# Fitting a minibinder to the helical face of an HPt domain

The site on this HPt domain-containing protein from Sphingobacterium posed a problem of mixed chemistry. Aromatic and aliphatic side chains lay beside acidic ones, so a binder had to cover a greasy surface without leaving buried carboxylates unpaired. All structures and binding effects described here were computed rather than measured.

Target sequence: MFNNQDMIKEFIALYRTQTPIDFKKIEIAVIEQQFQKICDAAHHIKPTMEYIGASHIKDALQEMEMLAQENKEFSIIQNEFETLKSHFTELFMELEQYETSL

Starting minibinder, 78 residues: LNEEMMEVMHEIIESAFLYFLRNPGVEDEEEAFEEIAREIAEERLNPSYARAIVDGADFIYRTFLRMVDRGLLAGYLQ

Backbone model:
């Protein structure tokens, strides 16, 4: 039997490694103005935000996905991306602090 | 952390590990893991949370693999 703490430690360690990579994929897709890539990248990372209870980031990812799916103007997508960027900056800091407290 | 989802993730990893112990030689371990995750999530969680588990099952599987590699599930081998 394993304890819940061990699972959480491994989950957080993996998440801290993968999340910057996934965010970078979203960033590149926005720069390249590739609607499908934006949709795919946002969709992929969205469920993990539910796991950590970051509903505000999940909502922002959902908005990015919807904007790209509907082929909205890239000025609108860029504005939403700036919001997402701010959220992820905070998330990275919070994850580092949480991992240290484990 | 979403405690309900972490509890379900714990159950999924435990169930998958026991399943693989009972069924050595599973051809596609990741696919079997994802099916176990789907069955448990759909039973335990509302549709929105269950979908998140299913959509992110690859991440949960990678967490499981990390735990196996680090020997955190060794108690089940005894």
């Amino acid at each position: 039997m394993f304890n819940n703490q061990d699972m959480i430690k491994e989950f957080i360690a993996l998440y801290r490694t993968q999340t910057p990579i996934d965010f970078k994929k979203i960033e590149i897709a926005v720069i390249e103005q590739q609607f499908q890539k934006i949709c795919d990248a946002a969709h992929h990372i969205k469920p993990t935000m539910e796991y950590i209870g970051a509903s505000h980031i999940k909502d922002a990812l959902q908005e990015m996905e919807m904007l790209a799916q509907e082929n909205k103007e890239f000025s609108i997508i860029q504005n939403e991306f700036e919001t997402l960027k701010s959220h992820f900056t905070e998330l990275f800091m919070e994850l580092e602090q949480y991992e240290t407290s484990l | 952390l979403n405690e309900e989802m972490m509890e379900v993730m714990h159950e999924i990893i435990e169930s998958a590990f026991l399943y693989f112990l009972r069924n050595p030689g599973v051809e596609d371990e990741e696919e079997a893991f994802e099916e176990i995750a789907r069955e448990i999530a759909e039973e335990r969680l509302n549709p929105s949370y269950a979908r998140a588990i299913v959509d992110g099952a690859d991440f949960i599987y990678r967490t499981f693999l990390r735990m196996v590699d680090r020997g955190l599930l060794a108690g089940y081998l005894q």

The binder presented mainly helices 1 and 3, with helix 4 reaching the target's N-terminal end. Each variant was compared with the baseline, the best design up to that point. All substitutions were in the binder, and target residues are identified as such.

## Helix 3 and its flanks

The first variant combined T63V/R70K in helix 3, where T63 lay against target E10 and F11, and R70 formed a salt bridge with that glutamate. Put simply, the pair was predicted to make the binder stick more tightly, and it became the baseline. V63 kept the same neighbours, while K70 retained the bridge and also rested against target E10. Replacing a hydroxyl with a methyl beside an aromatic ring may have eased burial, though neither substitution was tested alone.

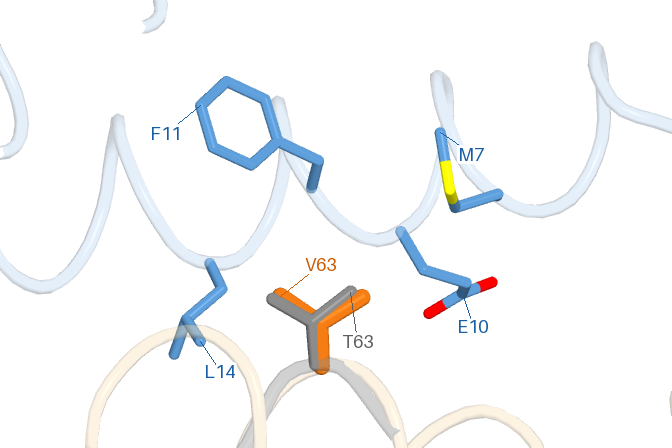
T63V beside target M7, E10, F11 and L14, with the old side chain gray, the new one orange and target residues blue. In every panel, a dashed line is a polar contact in that particular model; the text goes by what most predictions agree on, which may be fewer bonds.

Next came F59E/R66E/L72F. F59 sat among target F11, L14, Y15 and T48; R66 paired with target E10 and touched target L14; and L72, in helix 4, met target D6 and E10. Once these substitutions were made, the predicted interaction was severely undermined, and they were discarded. No reliable pose emerged. Plausibly, one new carboxylate faced a hydrophobic patch while the other repelled target E10.

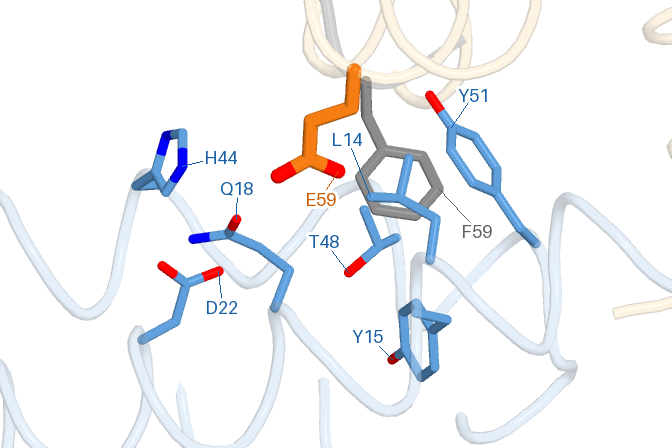
F59E overlaid on the baseline pose, with target L14, Y15, Q18, T48 and Y51.

A52M/M67K changed both ends of helix 3. A52 contacted target P47 and E50, its backbone hydrogen-bonding to target Y51, while M67 nestled against target F2, D6, M7 and E10. When introduced, the pair greatly impaired modelled binding and was dropped. The binder could not be placed with confidence. Crowding at position 52 or partial burial of a charge at 67 could have been responsible.

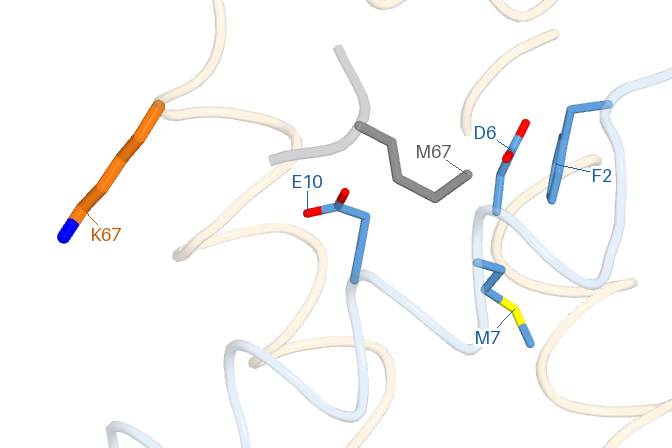
M67K overlaid on the baseline pose, with target F2, D6, M7 and E10.

M5I/E34R/A52S/A74D revisited A52 along with M5, which lay in helix 1 against target E50 and Y51. E34 in helix 2 and A74 in helix 4 had no persistent target contacts. The prediction marked this set as affinity-enhancing, and all four were carried forward. I5 kept its predecessor's partners, S52 added a hydrogen bond to target E50, and binder L1 regained a backbone hydrogen bond with target I52. The small serine hydroxyl offered an attractive explanation, but its contribution was not isolated.

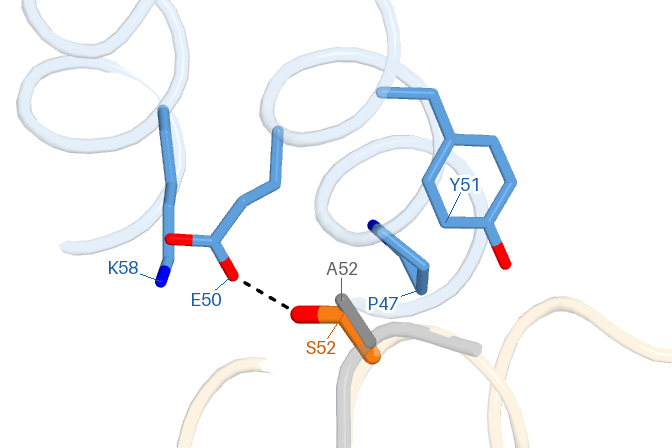
A52S with target P47, E50, Y51 and K58.

## Helix 1 and the surrounding rim

In M9I/E30L/A57S/R62Q, the helix 1 residue M9 had touched target M7, F11 and Y51. In helix 3, A57 grazed target Y51, and R62 lay on target L14 while hydrogen-bonding to target Q18; E30, in helix 2, was outside the interface. Compared with the baseline, which stayed in place, this variant showed essentially no change in predicted affinity. I9 kept the same partners, whereas Q62 lost the hydrogen bond, suggesting that this bond was dispensable.

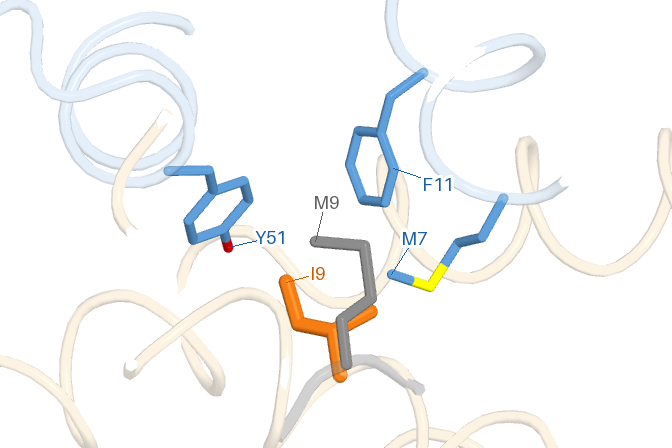
M9I with target M7, F11 and Y51.

I5M/M9I/I60V/L73F repeated M9I and also changed I5, beside target E50 and Y51; I60, on target Y51; and L73, on target F2. In short, the binder was expected to stick less tightly, and the set was not kept. Each replacement retained its partners, although a few contacts elsewhere slipped. The shorter V60 may have covered the tyrosine less well, but the contacts gave no clear explanation.

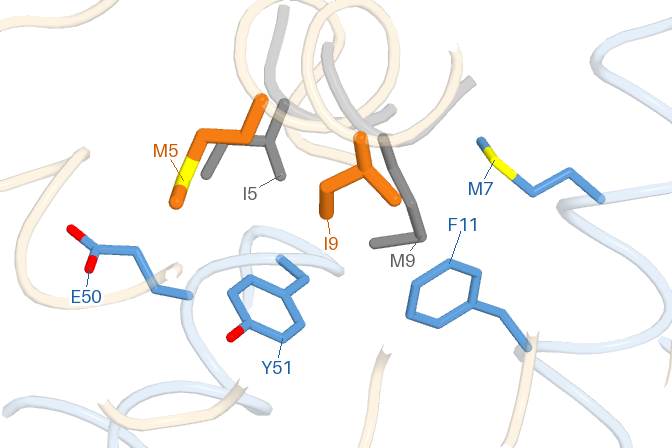
M9I and I5M with target M7, F11, E50 and Y51.

E14F/D58Q/Y76E involved three helices. E14 and D58 only brushed target F2 and H44, respectively, whereas Y76 in helix 4 lay against target M1 and F2 and hydrogen-bonded to the methionine's backbone. With these substitutions made, the computed interaction was much weaker, and the baseline stood. There was no trustworthy pose to inspect. Losing the tyrosine's cover over the target's N terminus seemed the likeliest cause, without excluding the other changes.

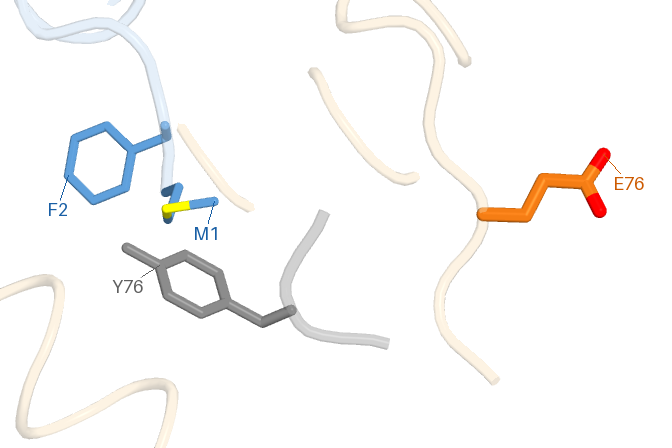
Y76E overlaid on the baseline pose, with target M1 and F2.

E7S/Y49Q altered E7, which made no lasting contact from helix 1, and Y49, which leaned on target E50 from helix 3. Introducing the pair had no appreciable effect on predicted binding, and it was not adopted. Q49 only skimmed the glutamate, so an aromatic ring at this edge appeared unnecessary.

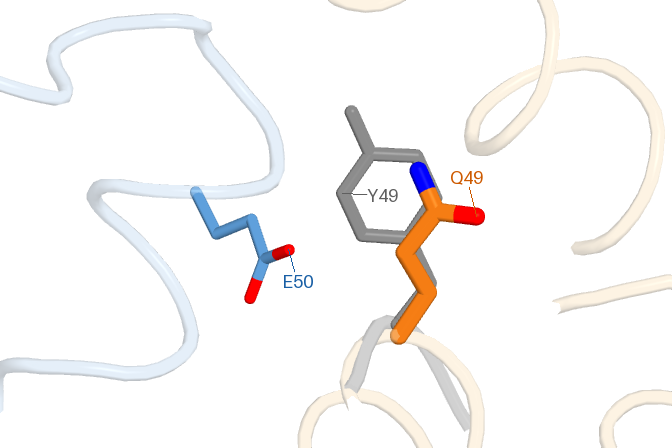
Y49Q beside target E50.

I5F/M6F/I60L/R62E returned to the cluster around target Y51, which I5, M6 and I60 all touched. M6 also reached target M7 and F11, and R62 met target L14 and Q18. The computed verdict was affinity-reducing, so the baseline held. F5 and L60 kept their partners, but F6 exchanged target Y51 for target I8, and E62 lost the hydrogen bond. Two added rings may have been too bulky here, or leucine may have fitted position 60 less well.

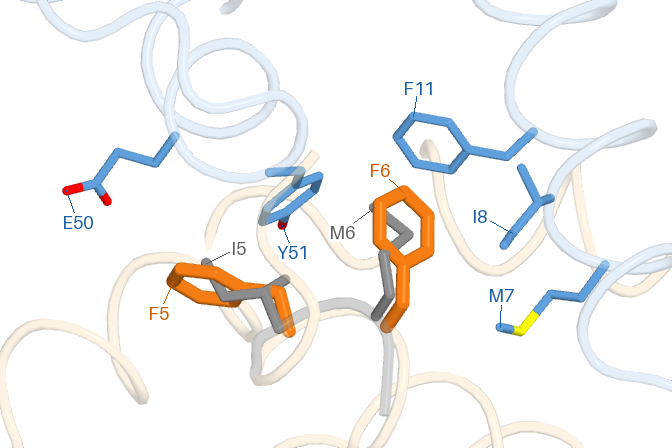
M6F and I5F with target M7, I8, F11, E50 and Y51.

## Around the target's first helix and Y51

M67K/L72A replaced M67, then against target F2, M7 and E10, and L72, against target D6 and E10. Relative to the baseline, this variant showed a large loss of predicted affinity and was set aside. Its pose was uncertain. Both variants containing M67K had now fared badly, suggesting that the position needed a hydrophobic side chain despite the nearby acids, although the lysine was never tried alone.

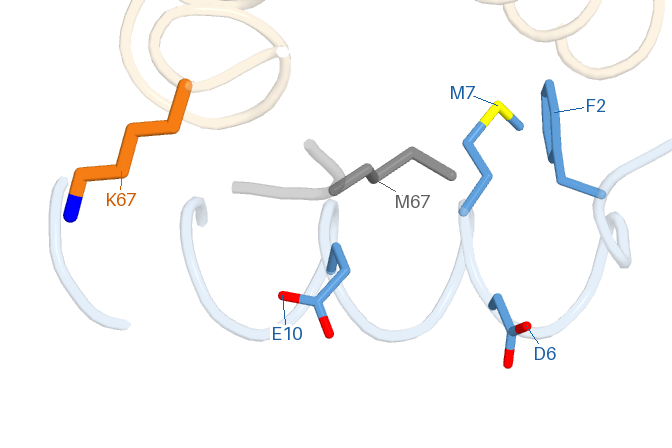
M67K superimposed on the baseline pose, near target F2, D6, M7 and E10.

E43K/A57S reversed a helix 2 charge outside the interface and added a hydroxyl where A57 scarcely reached target Y51. Put simply, the binder was predicted to stick about as before, and neither change was retained. K43 found no stable partner and S57 stayed marginal, consistent with both positions contributing little.

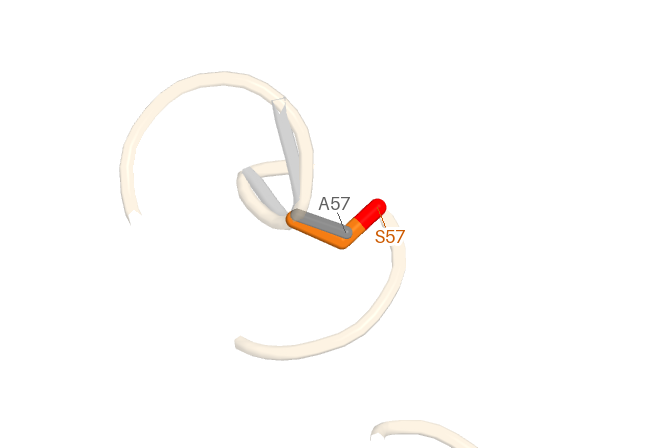
A57S, with no target residue near enough to draw.

I5M/E7S/M9I/R62E regrouped earlier substitutions. I5 and M9 both touched target Y51, E7 had no regular partner, and R62 engaged target L14 and Q18. Once these were made, the modelled interaction was roughly preserved, leaving the baseline unchanged. M5 kept its contacts, I9 lost target M7, and E62 held only target L14. Since I5M/M9I and R62E were tolerated here, the earlier losses more probably arose from I60V/L73F and I5F/M6F/I60L, both of which altered I60.

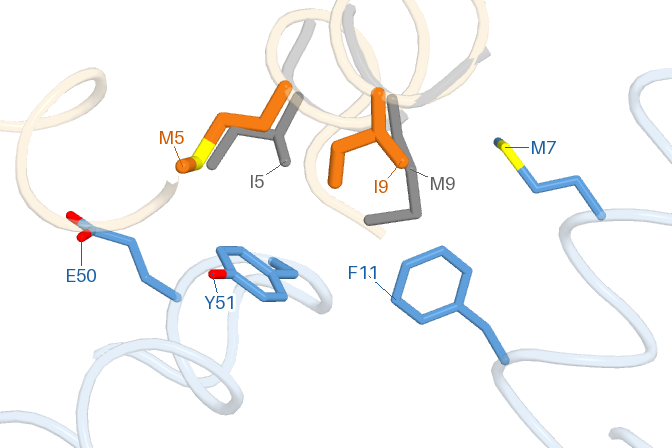
M9I and I5M beside target M7, F11, E50 and Y51.

## The binder's termini and the face of helix 3

In L1I/H10R/R62P/L72F, the loop residue L1 had contacted target I8, I52 and Y98, while H10 in helix 1 touched target F2, N4 and M7 and hydrogen-bonded to the phenylalanine's backbone. R62 and L72 sat as before. When introduced together, the substitutions impaired predicted binding and were rejected. I1 lost target I8, R10 hydrogen-bonded to target N4 instead, P62 hardly reached target L14, and F72 kept its partners. Position 62 had tolerated glutamine and glutamate, so distortion of helix 3 by proline, which lacks a backbone NH, was a reasonable suspect.

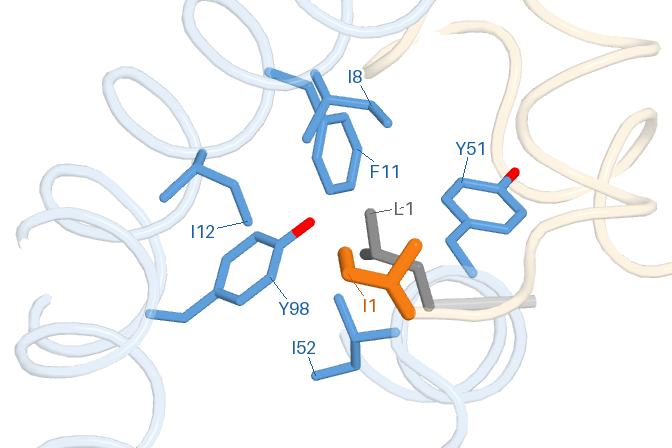
L1I with target I8, F11, I12, Y51, I52 and Y98.

S52V/G56L enlarged two small helix 3 residues. S52 hydrogen-bonded to target E50, and G56 lightly touched target P47 and Y51. The pair was classed as affinity-reducing in the prediction and went no further. V52 lost that hydrogen bond, and L56 pressed against target P47, T48 and Y51, while binder L1 and N2 lost their backbone hydrogen bonds to the target. The added bulk may have shifted a closely seated helix.

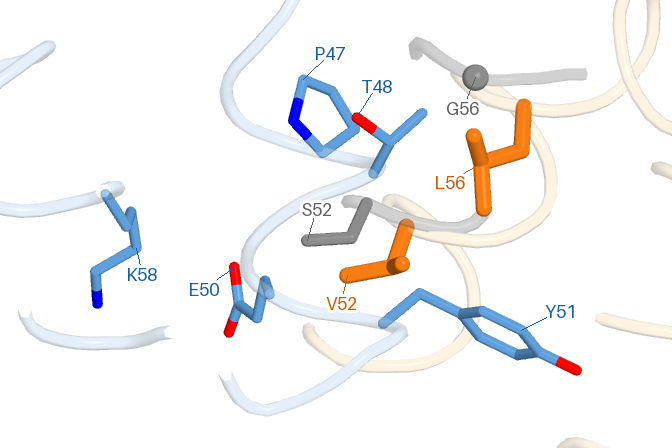
S52V and G56L with target P47, T48, E50, Y51 and K58.

L1N/A57S/Q78N changed both termini and the marginal A57. L1 lay among target I8, I52 and Y98, sharing a backbone hydrogen bond with target I52, whereas Q78 had no consistent contact. Compared with the baseline, this variant showed a gain in predicted affinity and replaced it. Yet N1 made no stable contact, binder N2 lost its backbone bond to target Y51, and S57 and N78 gained no partners. The contacts did not explain the gain, though the earlier neutral variants containing A57S pointed toward the termini.

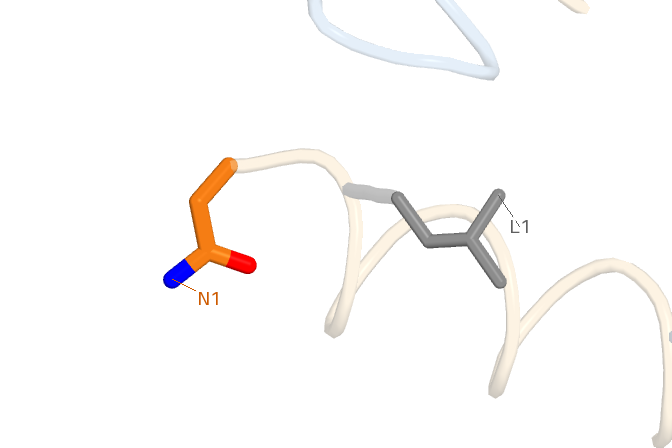
L1N with the old binder overlaid on the new pose and no target residue near enough to draw.

I53Q/R66K/K70E/Y76E altered I53, which rested on target Y51; R66 and K70, both salt-bridged to target E10; and Y76, on target M1. In plain terms, the binder was predicted to stick far less tightly, and the set was abandoned. No dependable pose was obtained. K70E probably set like charges together, and Y76E had appeared in another large loss, but the damage could not be apportioned.

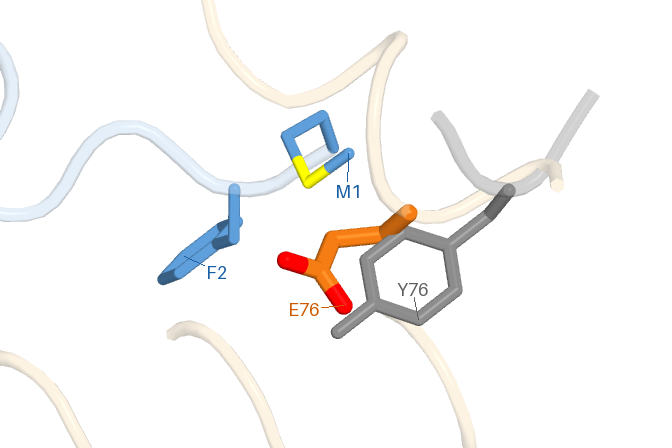
Y76E with target M1 and F2.

## The interface as a whole

The best design was the L1N/A57S/Q78N variant, which also inherited T63V/R70K and M5I/E34R/A52S/A74D. It was predicted to bind far better than the starting design, with a confidently modelled interface.

Final sequence: NNEEIMEVMHEIIESAFLYFLRNPGVEDEEEAFREIAREIAEERLNPSYARSIVDGSDFIYRVFLRMVDKGLLDGYLN

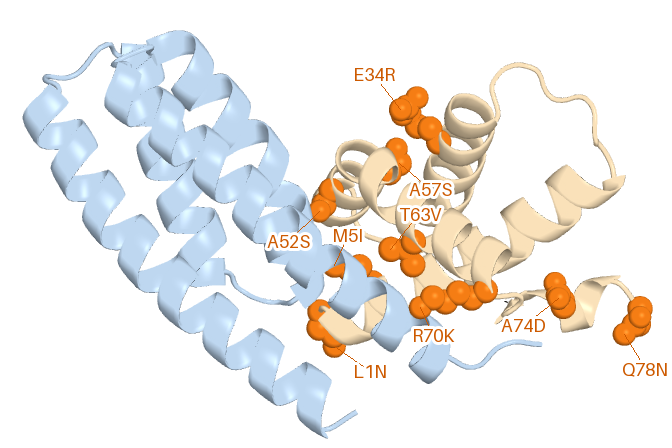
The final complex, with the target pale blue, the binder pale orange and side chains that differ from the start as orange spheres.

The predictions favored a hydrophobic centre, with binder I5, M6, M9, I13, I53, I60 and V63 collectively covering target F2, M7, F11 and Y51. Alongside it they favored an aromatic F59 against target F11, L14, Y15 and T48, and an uncharged M67 with L72, L73 and Y76 over the target's N-terminal end. The target's acids were met by basic residues at binder positions 66 and 70 for target E10, and by a small hydrogen-bond donor at 52 for target E50. Binder positions 7, 49 and 62 were more forgiving, and the leucine at 1 was dispensable.

Because substitutions always came in groups, the cautions remained inferences. The predictions disfavored charge at binder positions 59, 67 and 76, acids facing target E10, bulk at 52 and 56, paired aromatic rings at 5 and 6, reshaping I60, and proline within helix 3.